The target was DNA-directed RNA polymerase subunit Rpo8 from Caldisphaera.

Target sequence: MINIEAEVKEIIQSKLQGAKIVNASNGNTQIYFDLVQDMIKISEKDKIQIVIDENKPENLDIYDFCGHGYLVKPEEESRITILSLWGIIFQFEPPLGLKENTKYYLCLRKI

Starting antibody Fv, numbered sequentially along each chain: VH: EVQLVQSGAEVKKPGESLKISCKGSGYSLTFNAIGWVRQMPGKGLEWMGFIYFLDLDTNYAPSFQGQVTISADKSISTAYLQWSSLKASDTAMYYCARMPSKETDNFFLSWGQGTLVTVSS VL: DIQMTQSPSSLSASVGDRVTITCRASQSISDYLAWYQQKPGKAPKLLIYAADYLKSGVPSRFSGSGSGTDFTLTISSLQPEDFATYYCQQDDSLPLTFGQGTKVEIK

Predicted complex (target, then binder):
């Protein structure tokens, strides 16, 4: 189980209506993801938690968003982690050490 | 927030080479592009090109294609603008600026302080 | 290439005035337009993007409007720190292009 707590550093309204780009960090990990309408209500300076696990989290009700998906590319090629959850892209630097061909839950909440 | 710090002013002669830098601090530039913008003395702003840090892909404005080289070193969060042979007409202020990404949005979120390049015989 | 034409090229105004600057694109750019402020000797600063989205930290007296080919930057009550040159920029298509600038001077 991977657990990342980070601060929202920047939210940018995307060229595509209804989508935003979120940049979050905790000093060790940089997180960059698409924010689609109603996924989570956050503003700059808010704290967020991201949990990533092969197994379904026990307390799904506490999360604002959960998805289930795969790495887009091998971490060795991209030198980052790219998870796709029904086309919603989450990117992490440095790589999180996730396995290819393994399905992961990613759950996100405001804390 | 990301701070962009550019290398210092340059005084050069025609025909000399030059490489100026733009370094990001704060958080990583990996998920951004860095654009370069020229401002000739007393003139407006001209987009020169940009580079994505994730894959180092570049795009140039047609008038600058083949005239300059844009590159980056991800390990030190630094972008570069380079001339192989400067001309007097290259005398200008050069800004770097942070962009969201090449495929979604191409506006300039934050700017470096500028690097003045003076090319005179 | 998409040409961006600003109007006026310069204007004089007093503190407290309402100031309006226009930007016209040579073809439709939807709402893919940004506005920048540049003070002498300083780098440009993003004010507005996507025609009407105010960048975080920019005072609410700045607003943008328009779509298609005609865009407006409005300063509702001009302040001493607003005397600067203003540029529009389209991000609909490459190459990215800027307007020629509008200089706002003290009357």
């Amino acid at each position: 189980m991977i657990n990342i707590e980070a601060e929202v550093k920047e939210i940018i309204q995307s060229k595509l209506q209804g989508a935003k780009i979120v940049n979050a960090s905790n000093g060790n990990t940089q997180i960059y993801f698409d924010l689609v309408q109603d996924m989570i209500k956050i503003s700059e300076k808010d704290k967020i938690q991201i949990v990533i696990d092969e197994n379904k989290p026990e307390n799904l009700d506490i999360y604002d968003f959960c998805g289930h998906g795969y790495l887009v590319k091998p971490e060795e090629e991209s030198r980052i982690t790219i998870l796709s959850l029904w086309g919603i892209i989450f990117q992490f630097e440095p790589p999180l050490g996730l396995k290819e061909n393994t399905k992961y839950y990613l759950c996100l909440r405001k804390i | 927030e990301v701070q962009l710090v550019q290398s210092g002013a340059e005084v050069k002669k025609p025909g000399e080479s030059l490489k100026i830098s733009c370094k990001g601090s704060g958080y990583s530039l990996t998920f951004n592009a860095i654009g370069w913008v020229r401002q000739m003395p007393g003139k407006g702003l001209e987009w020169m090109g940009f580079i994505y840090f994730l894959d180092l892909d570049t795009n140039y404005a047609p008038s600058f294609q083949g005239q300059v080289t844009i590159s980056a070193d991800k390990s030190i969060s630094t972008a570069y603008l380079q001339w192989s042979s400067l001309k007097a007409s290259d005398t200008a202020m050069y800004y770097c600026a942070r962009m969201p990404s090449k495929e979604t949005d191409n506006f300039f979120l934050s700017w470096g302080q500028g690097t003045l390049v003076t090319v005179s015989s | 290439d998409i040409q961006m034409t600003q109007s006026p090229s310069s204007l004089s105004a007093s503190v407290g005035d309402r100031v309006t600057i226009t930007c016209r694109a040579s073809q439709s750019i939807s709402d893919y337009l940004a506005w920048y402020q540049q003070k002498p000797g300083k780098a440009p600063k993003l004010l507005i993007y996507a025609a009407d989205y105010l960048k975080s930290g920019v005072p609410s007296r700045f607003s943008g409007s328009g779509s298609g080919t005609d865009f407006t930057l409005t300063i509702s009550s001009l302040q001493p720190e607003d005397f600067a040159t203003y540029y529009c920029q389209q991000d609909d298509s490459l190459p990215l292009t800027f307007g020629q600038g509008t200089k706002v001077e003290i009357k």

All structures and outcomes described here were computed, and none was measured in an experiment.

## Design 1: VL 32 and 53

VL Y32→E + VL Y53→L was predicted to be neutral. The new side chains lay against target K15 and Q13, respectively, just as the tyrosines had, so neither ring seemed essential here. The starting design remained the incumbent.

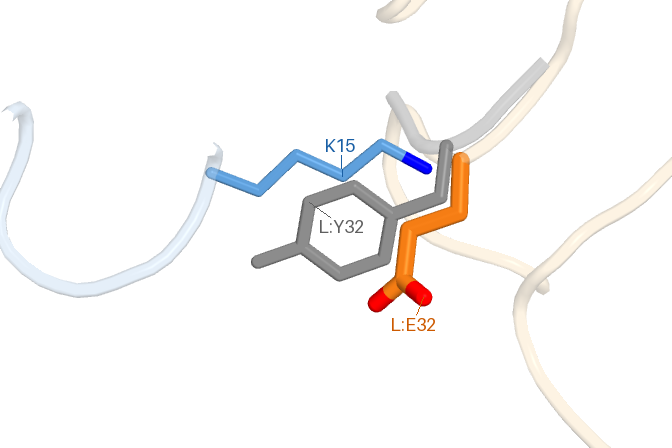
VL Y32→E beside target K15, with the old side chain in gray, the new one in orange and the target in blue. In every panel, a dashed line is a polar contact in that particular model; some don't hold up in repeat predictions, and the text doesn't count them.

## Design 2: VH 32 and VL 32

VH N32→T + VL Y32→G was predicted to be harmless, and the incumbent stayed. The threonine lost a faint contact with target N23, and the glycine hardly reached target K15. Even removing the VL 32 side chain appeared tolerable.

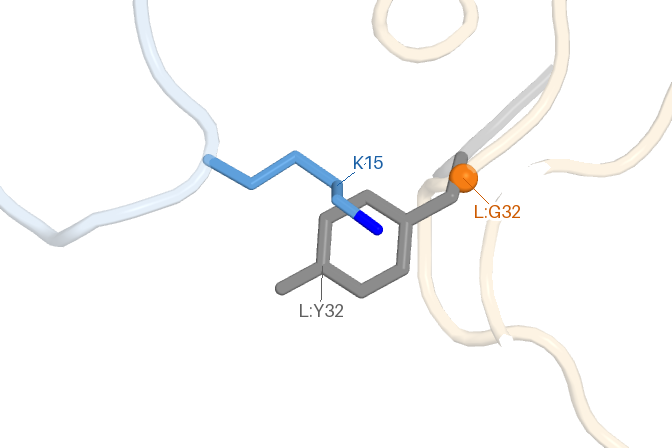
VL Y32→G next to target K15.

## Design 3: VL 31 and 91

VL D31→E + VL D91→Y was predicted to improve binding, and both mutations were carried forward. Neither residue at VL 31 made a lasting target contact. The new tyrosine only grazed target K15, whose hydrogen bond shifted from the backbone of VL 91 to that of VL D92. These small changes did not explain the gain.

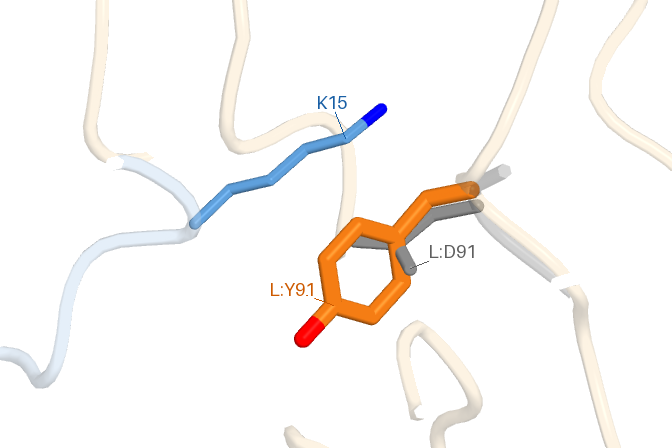
VL D91→Y with target K15.

## Design 4: VH 28 and 31, VL 56

VH S28→T + VH F31→P + VL S56→A was predicted to be harmful. VH F31 had nestled among target Q30, Y32, I80, Q91, F92 and E93, whereas proline reached only Y32 and Q91. The threonine kept a hydrogen bond to target E93, but the alanine lost one to target E44. Losing the broad aromatic contact was a plausible cause, though it was not tested alone.

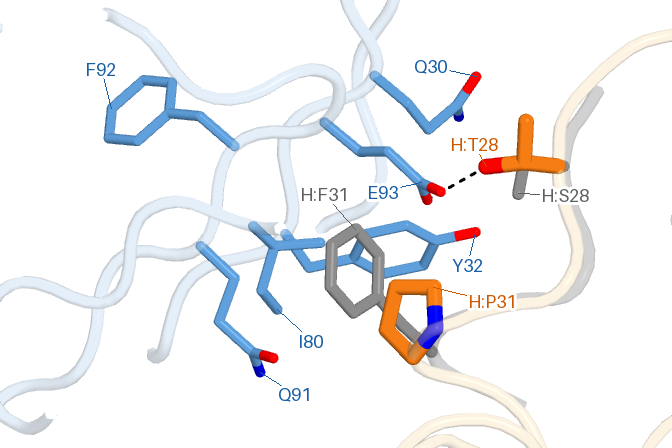
VH F31→P and VH S28→T among target Q30, Y32, I80, Q91, F92 and E93.

## Design 5: VL 55

VL K55→W was predicted to boost binding and became the incumbent. The lysine, in CDR-L2, had made no stable target contact, while tryptophan settled against target E10 and I12. Its large, flat ring probably helped by covering the hydrophobic isoleucine and the carbon stem of the glutamate.

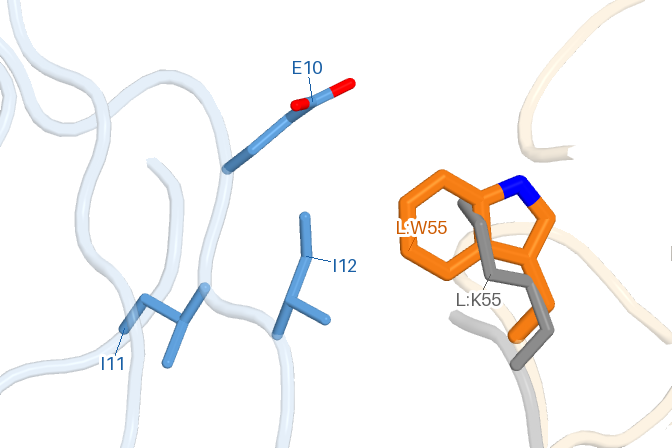
VL K55→W alongside target E10, I11 and I12.

## Design 6: VH 31, 100 and 107

VH F31→Q + VH P100→M + VH F107→E was predicted to impair binding severely. Glutamine retained only target Y32 and Q91 from the phenylalanine's patch. Methionine extended the proline's contact with target I12 to I21 and Y32, but glutamate largely withdrew from I12. Trading two aromatic rings for polar groups likely outweighed that extra reach.

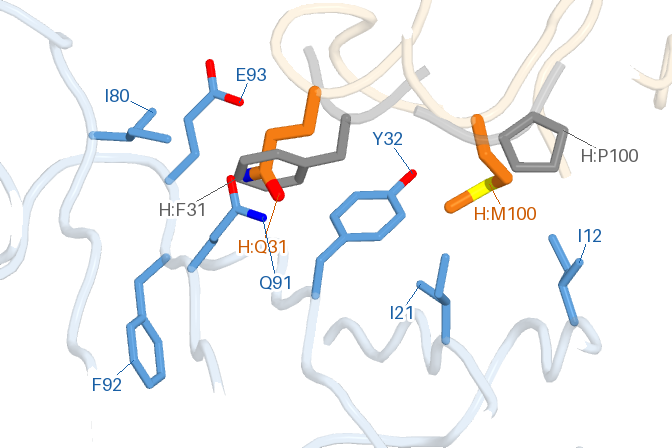
VH F31→Q and VH P100→M near target I12, I21, Y32, I80, Q91, F92 and E93.

## Design 7: VH 107 and VL 32

VH F107→K + VL Y32→H was predicted to diminish binding. Lysine exchanged packing against target I12 for a hydrogen bond to the target Q13 backbone. Histidine stayed against target K15 but lost the tyrosine's bond to its backbone. Since VL 32 had tolerated larger changes, a charge beside hydrophobic I12 seemed the likelier problem.

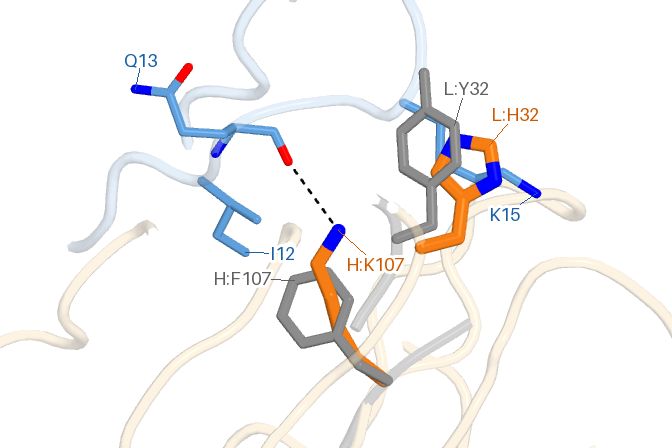
VH F107→K and VL Y32→H with target I12, Q13 and K15.

## Design 8: VH 100 and VL 92

The pair VH P100→L + VL D92→L was predicted to be deleterious. Leucine at VH 100 kept target I12 and added target Y32, but neighboring VH S101 lost its backbone hydrogen bond to that tyrosine, as it had in design 6. Proline may have helped shape CDR-H3. VL 92 also gave up its salt bridge and hydrogen bond to target K15, although VL E31 formed a replacement bridge.

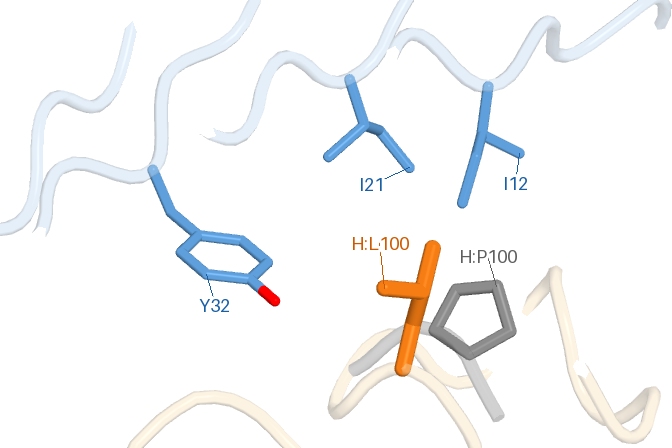
VH P100→L beside target I12, I21 and Y32.

## Design 9: VH 27, 102 and 105

VH Y27→Q + VH K102→E + VH D105→L was predicted to be beneficial, and all three entered the incumbent. VH 102 stayed against target I21 and traded a salt bridge with target D34 for a hydrogen bond to target Y32. VH 27 lost its hold on target E10 and Q30, and VH 105 its bonds to target S14 and K15, leaving both with only glancing contacts.

Elsewhere, VH F107 left target I12, while VL D52 gained a salt bridge to target K15 and VL Y53 packed against that lysine. The interface seemed to have resettled, and no single mutation could be credited.

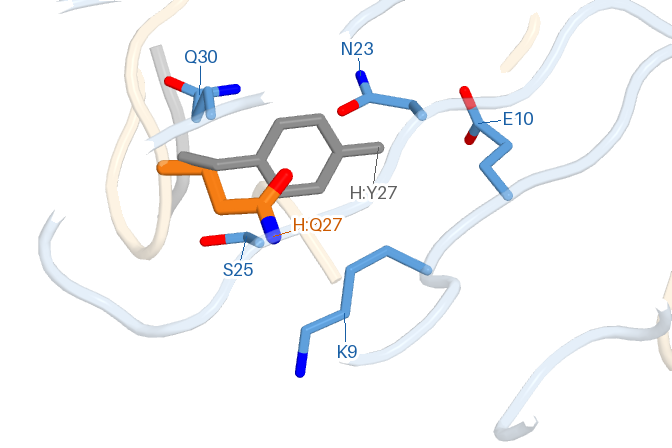
VH Y27→Q near target K9, E10, N23, S25 and Q30.

## Design 10: VH 102, VL 31 and 53

VH E102→I + VL E31→T + VL Y53→L was predicted to impair binding. Isoleucine touched target I21 and Y32, but the hydrogen bonds to Y32 from VH 101 and 102 disappeared. Threonine lost the salt bridge to target K15, and leucine only brushed target Q13 and K15. The missing polar bonds offered a likely explanation.

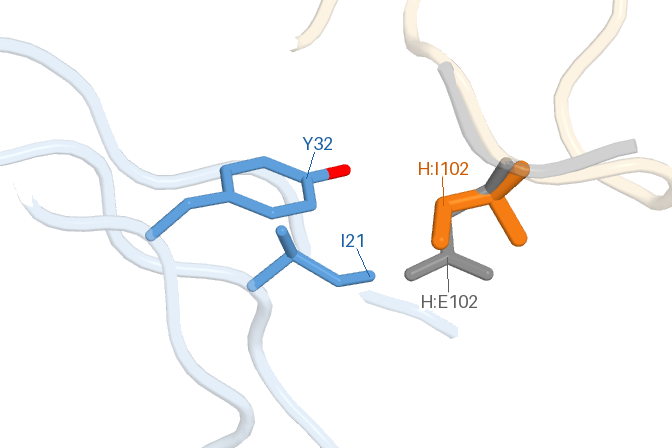
VH E102→I with target I21 and Y32.

## Design 11: VH 54

On its own, VH L54→M was predicted to be neutral, so leucine stayed. Both side chains rested against target I80, suggesting that this CDR-H2 site accepted either medium-sized hydrophobic residue.

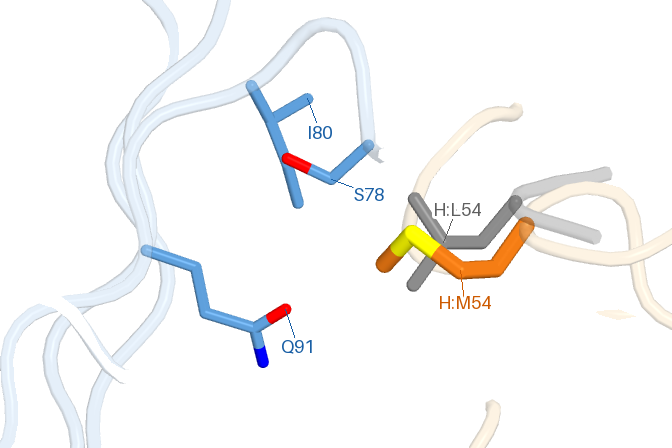
VH L54→M beside target S78, I80 and Q91.

## Design 12: VH 27, VL 31 and 55

VH Q27→Y + VL E31→T + VL W55→K was predicted to be harmful. The restored tyrosine packed more firmly against target K9, N23 and Q30. However, threonine could not keep the salt bridge to target K15, and lysine lost target I12 and scarcely met target E10. That fitted the benefit of tryptophan seen in design 5.

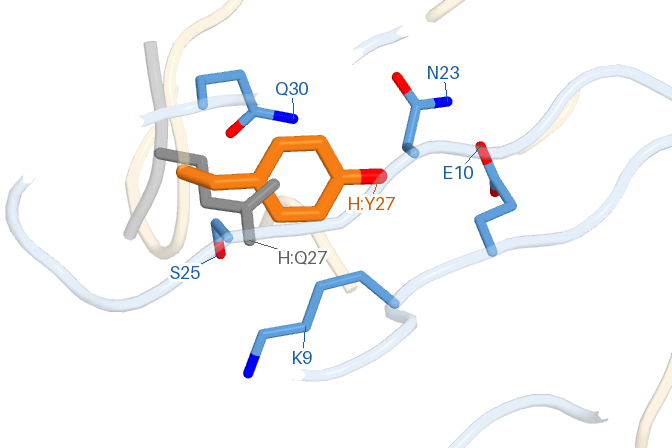
VH Q27→Y among target K9, E10, N23, S25 and Q30.

## Design 13: VH 109, VL 49 and 53

VH L109→P + VL Y49→F + VL Y53→D was predicted to diminish binding sharply. Proline lost the leucine's contact with target I12. At framework position VL 49, phenylalanine still lay against target I12 and Q13 but lacked the hydroxyl to bond with the Q13 backbone. Aspartate replaced packing on target Q13 and K15 with a bond to the K15 backbone. Hydrogen bonds to target E93 and E44 also vanished, hinting at a wider disturbance.

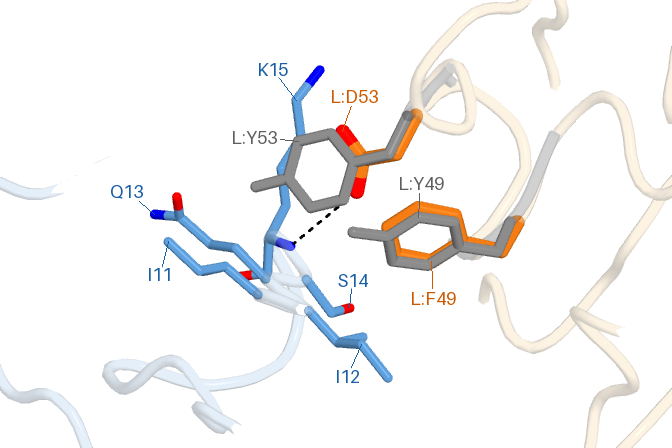
VL Y49→F and VL Y53→D along target I11, I12, Q13, S14 and K15.

## Design 14: VH 54 and 98

VH L54→R + VH R98→I was predicted to be highly deleterious. No reliable bound structure emerged, so the new contacts were unknown. The mutations put a charge where leucine had met target I80 and removed the arginine that formed a salt bridge with target E10. Either could have been costly.

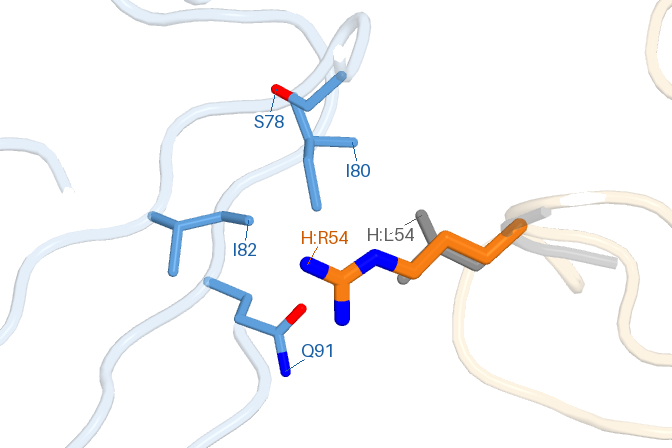
VH L54→R laid onto the earlier design's pose, near target S78, I80, I82 and Q91.

## Design 15: VH 102, VL 31 and 56

VH E102→Q + VL E31→Y + VL S56→R was predicted to impair binding. Glutamine kept target I21 but lost the hydrogen bond to target Y32, and tyrosine touched target K15 without a salt bridge. Arginine replaced the serine's hydrogen bond to target E44 with salt bridges to E44 and E10, which apparently did not compensate.

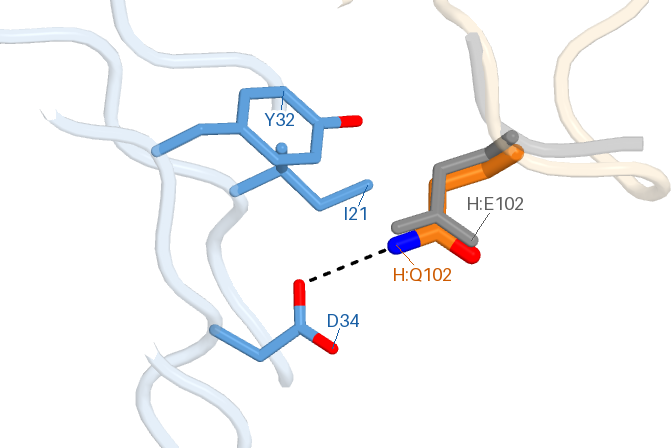
VH E102→Q beside target I21, Y32 and D34.

## Design 16: VH 28 and 54, VL 49

VH S28→G + VH L54→P + VL Y49→P was predicted to be very harmful, and the complex could not be modelled with confidence. The original residues had bonded to target Q30 and E93, covered target I80, and gripped target I12 and Q13, respectively. The prolines may also have distorted the antibody's backbone.

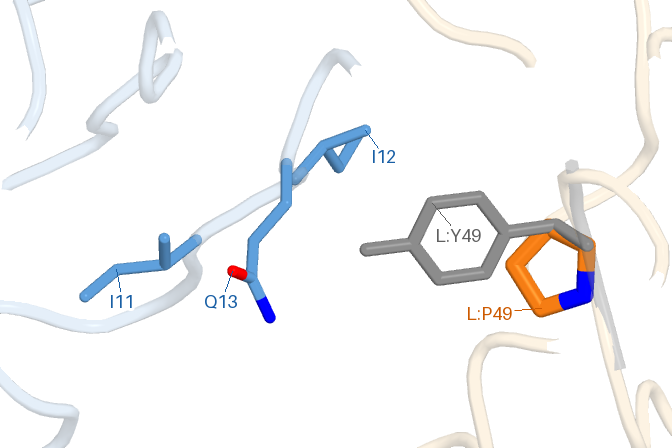
VL Y49→P laid onto the earlier design's pose, next to target I11, I12 and Q13.

## Design 17: VH 30 and 109, VL 49

VH T30→Y + VH L109→Y + VL Y49→H was predicted to diminish binding greatly. VH Y30 reached target I80, but both it and VH S28 lost their hydrogen bonds to target E93. VH Y109 kept target I12 and added E10, while histidine kept the bond to the target Q13 backbone but lost I12. The bulkier VH residues may have displaced neighboring contacts, as VL D52 and Y53 also let go of target K15.

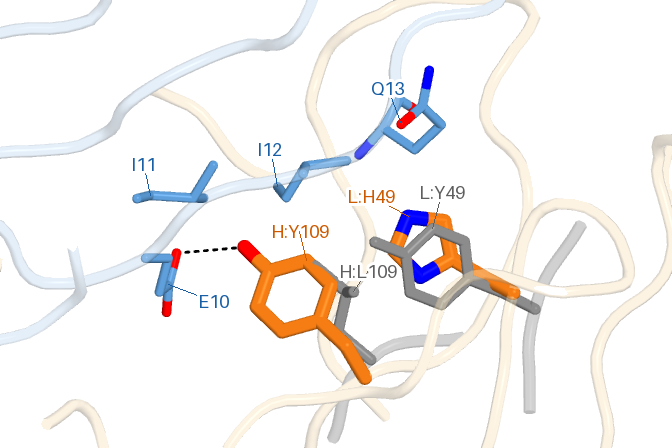
VL Y49→H and VH L109→Y with target E10, I11, I12 and Q13.

## What the predictions favor

Design 9 was the best overall, with predicted binding far better than the start and a moderately confident modelled interface. It carried VH Y27→Q + VH K102→E + VH D105→L + VL D31→E + VL K55→W + VL D91→Y.

Final sequence: VH: EVQLVQSGAEVKKPGESLKISCKGSGQSLTFNAIGWVRQMPGKGLEWMGFIYFLDLDTNYAPSFQGQVTISADKSISTAYLQWSSLKASDTAMYYCARMPSEETLNFFLSWGQGTLVTVSS VL: DIQMTQSPSSLSASVGDRVTITCRASQSISEYLAWYQQKPGKAPKLLIYAADYLWSGVPSRFSGSGSGTDFTLTISSLQPEDFATYYCQQYDSLPLTFGQGTKVEIK

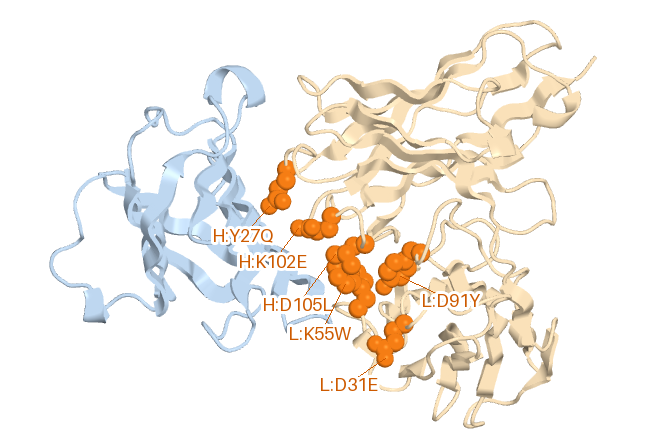
The final complex, with the target in pale blue, the binder in pale orange and side chains changed from the start as orange spheres.

The predictions favored hydrophobic cover for target I12, supplied by VH P100, VH L109, VL Y49 and VL W55. The tryptophan was the only improvement isolated by a single mutation. They also favored the aromatic VH F31 on the patch around target Y32, I80 and F92, with leucine or methionine at VH 54 against I80.

Around these patches, the favored design matched polar groups closely. Acidic VL E31 and D52 met target K15, and basic VH R98 met target E10. Small hydroxyl residues at VH 28 and 30 bonded to target E93, and another at VL 56 to target E44. VH S101 and E102 bonded to target Y32, and VL Y49 to the target Q13 backbone.

The predictions argued against replacing VH F31 or VL Y49, placing charges at VH 54 or 107, introducing prolines at contact positions, and giving up the glutamates at VL 31 and VH 102. Those warnings remain tentative, because each came from designs that changed several residues at once.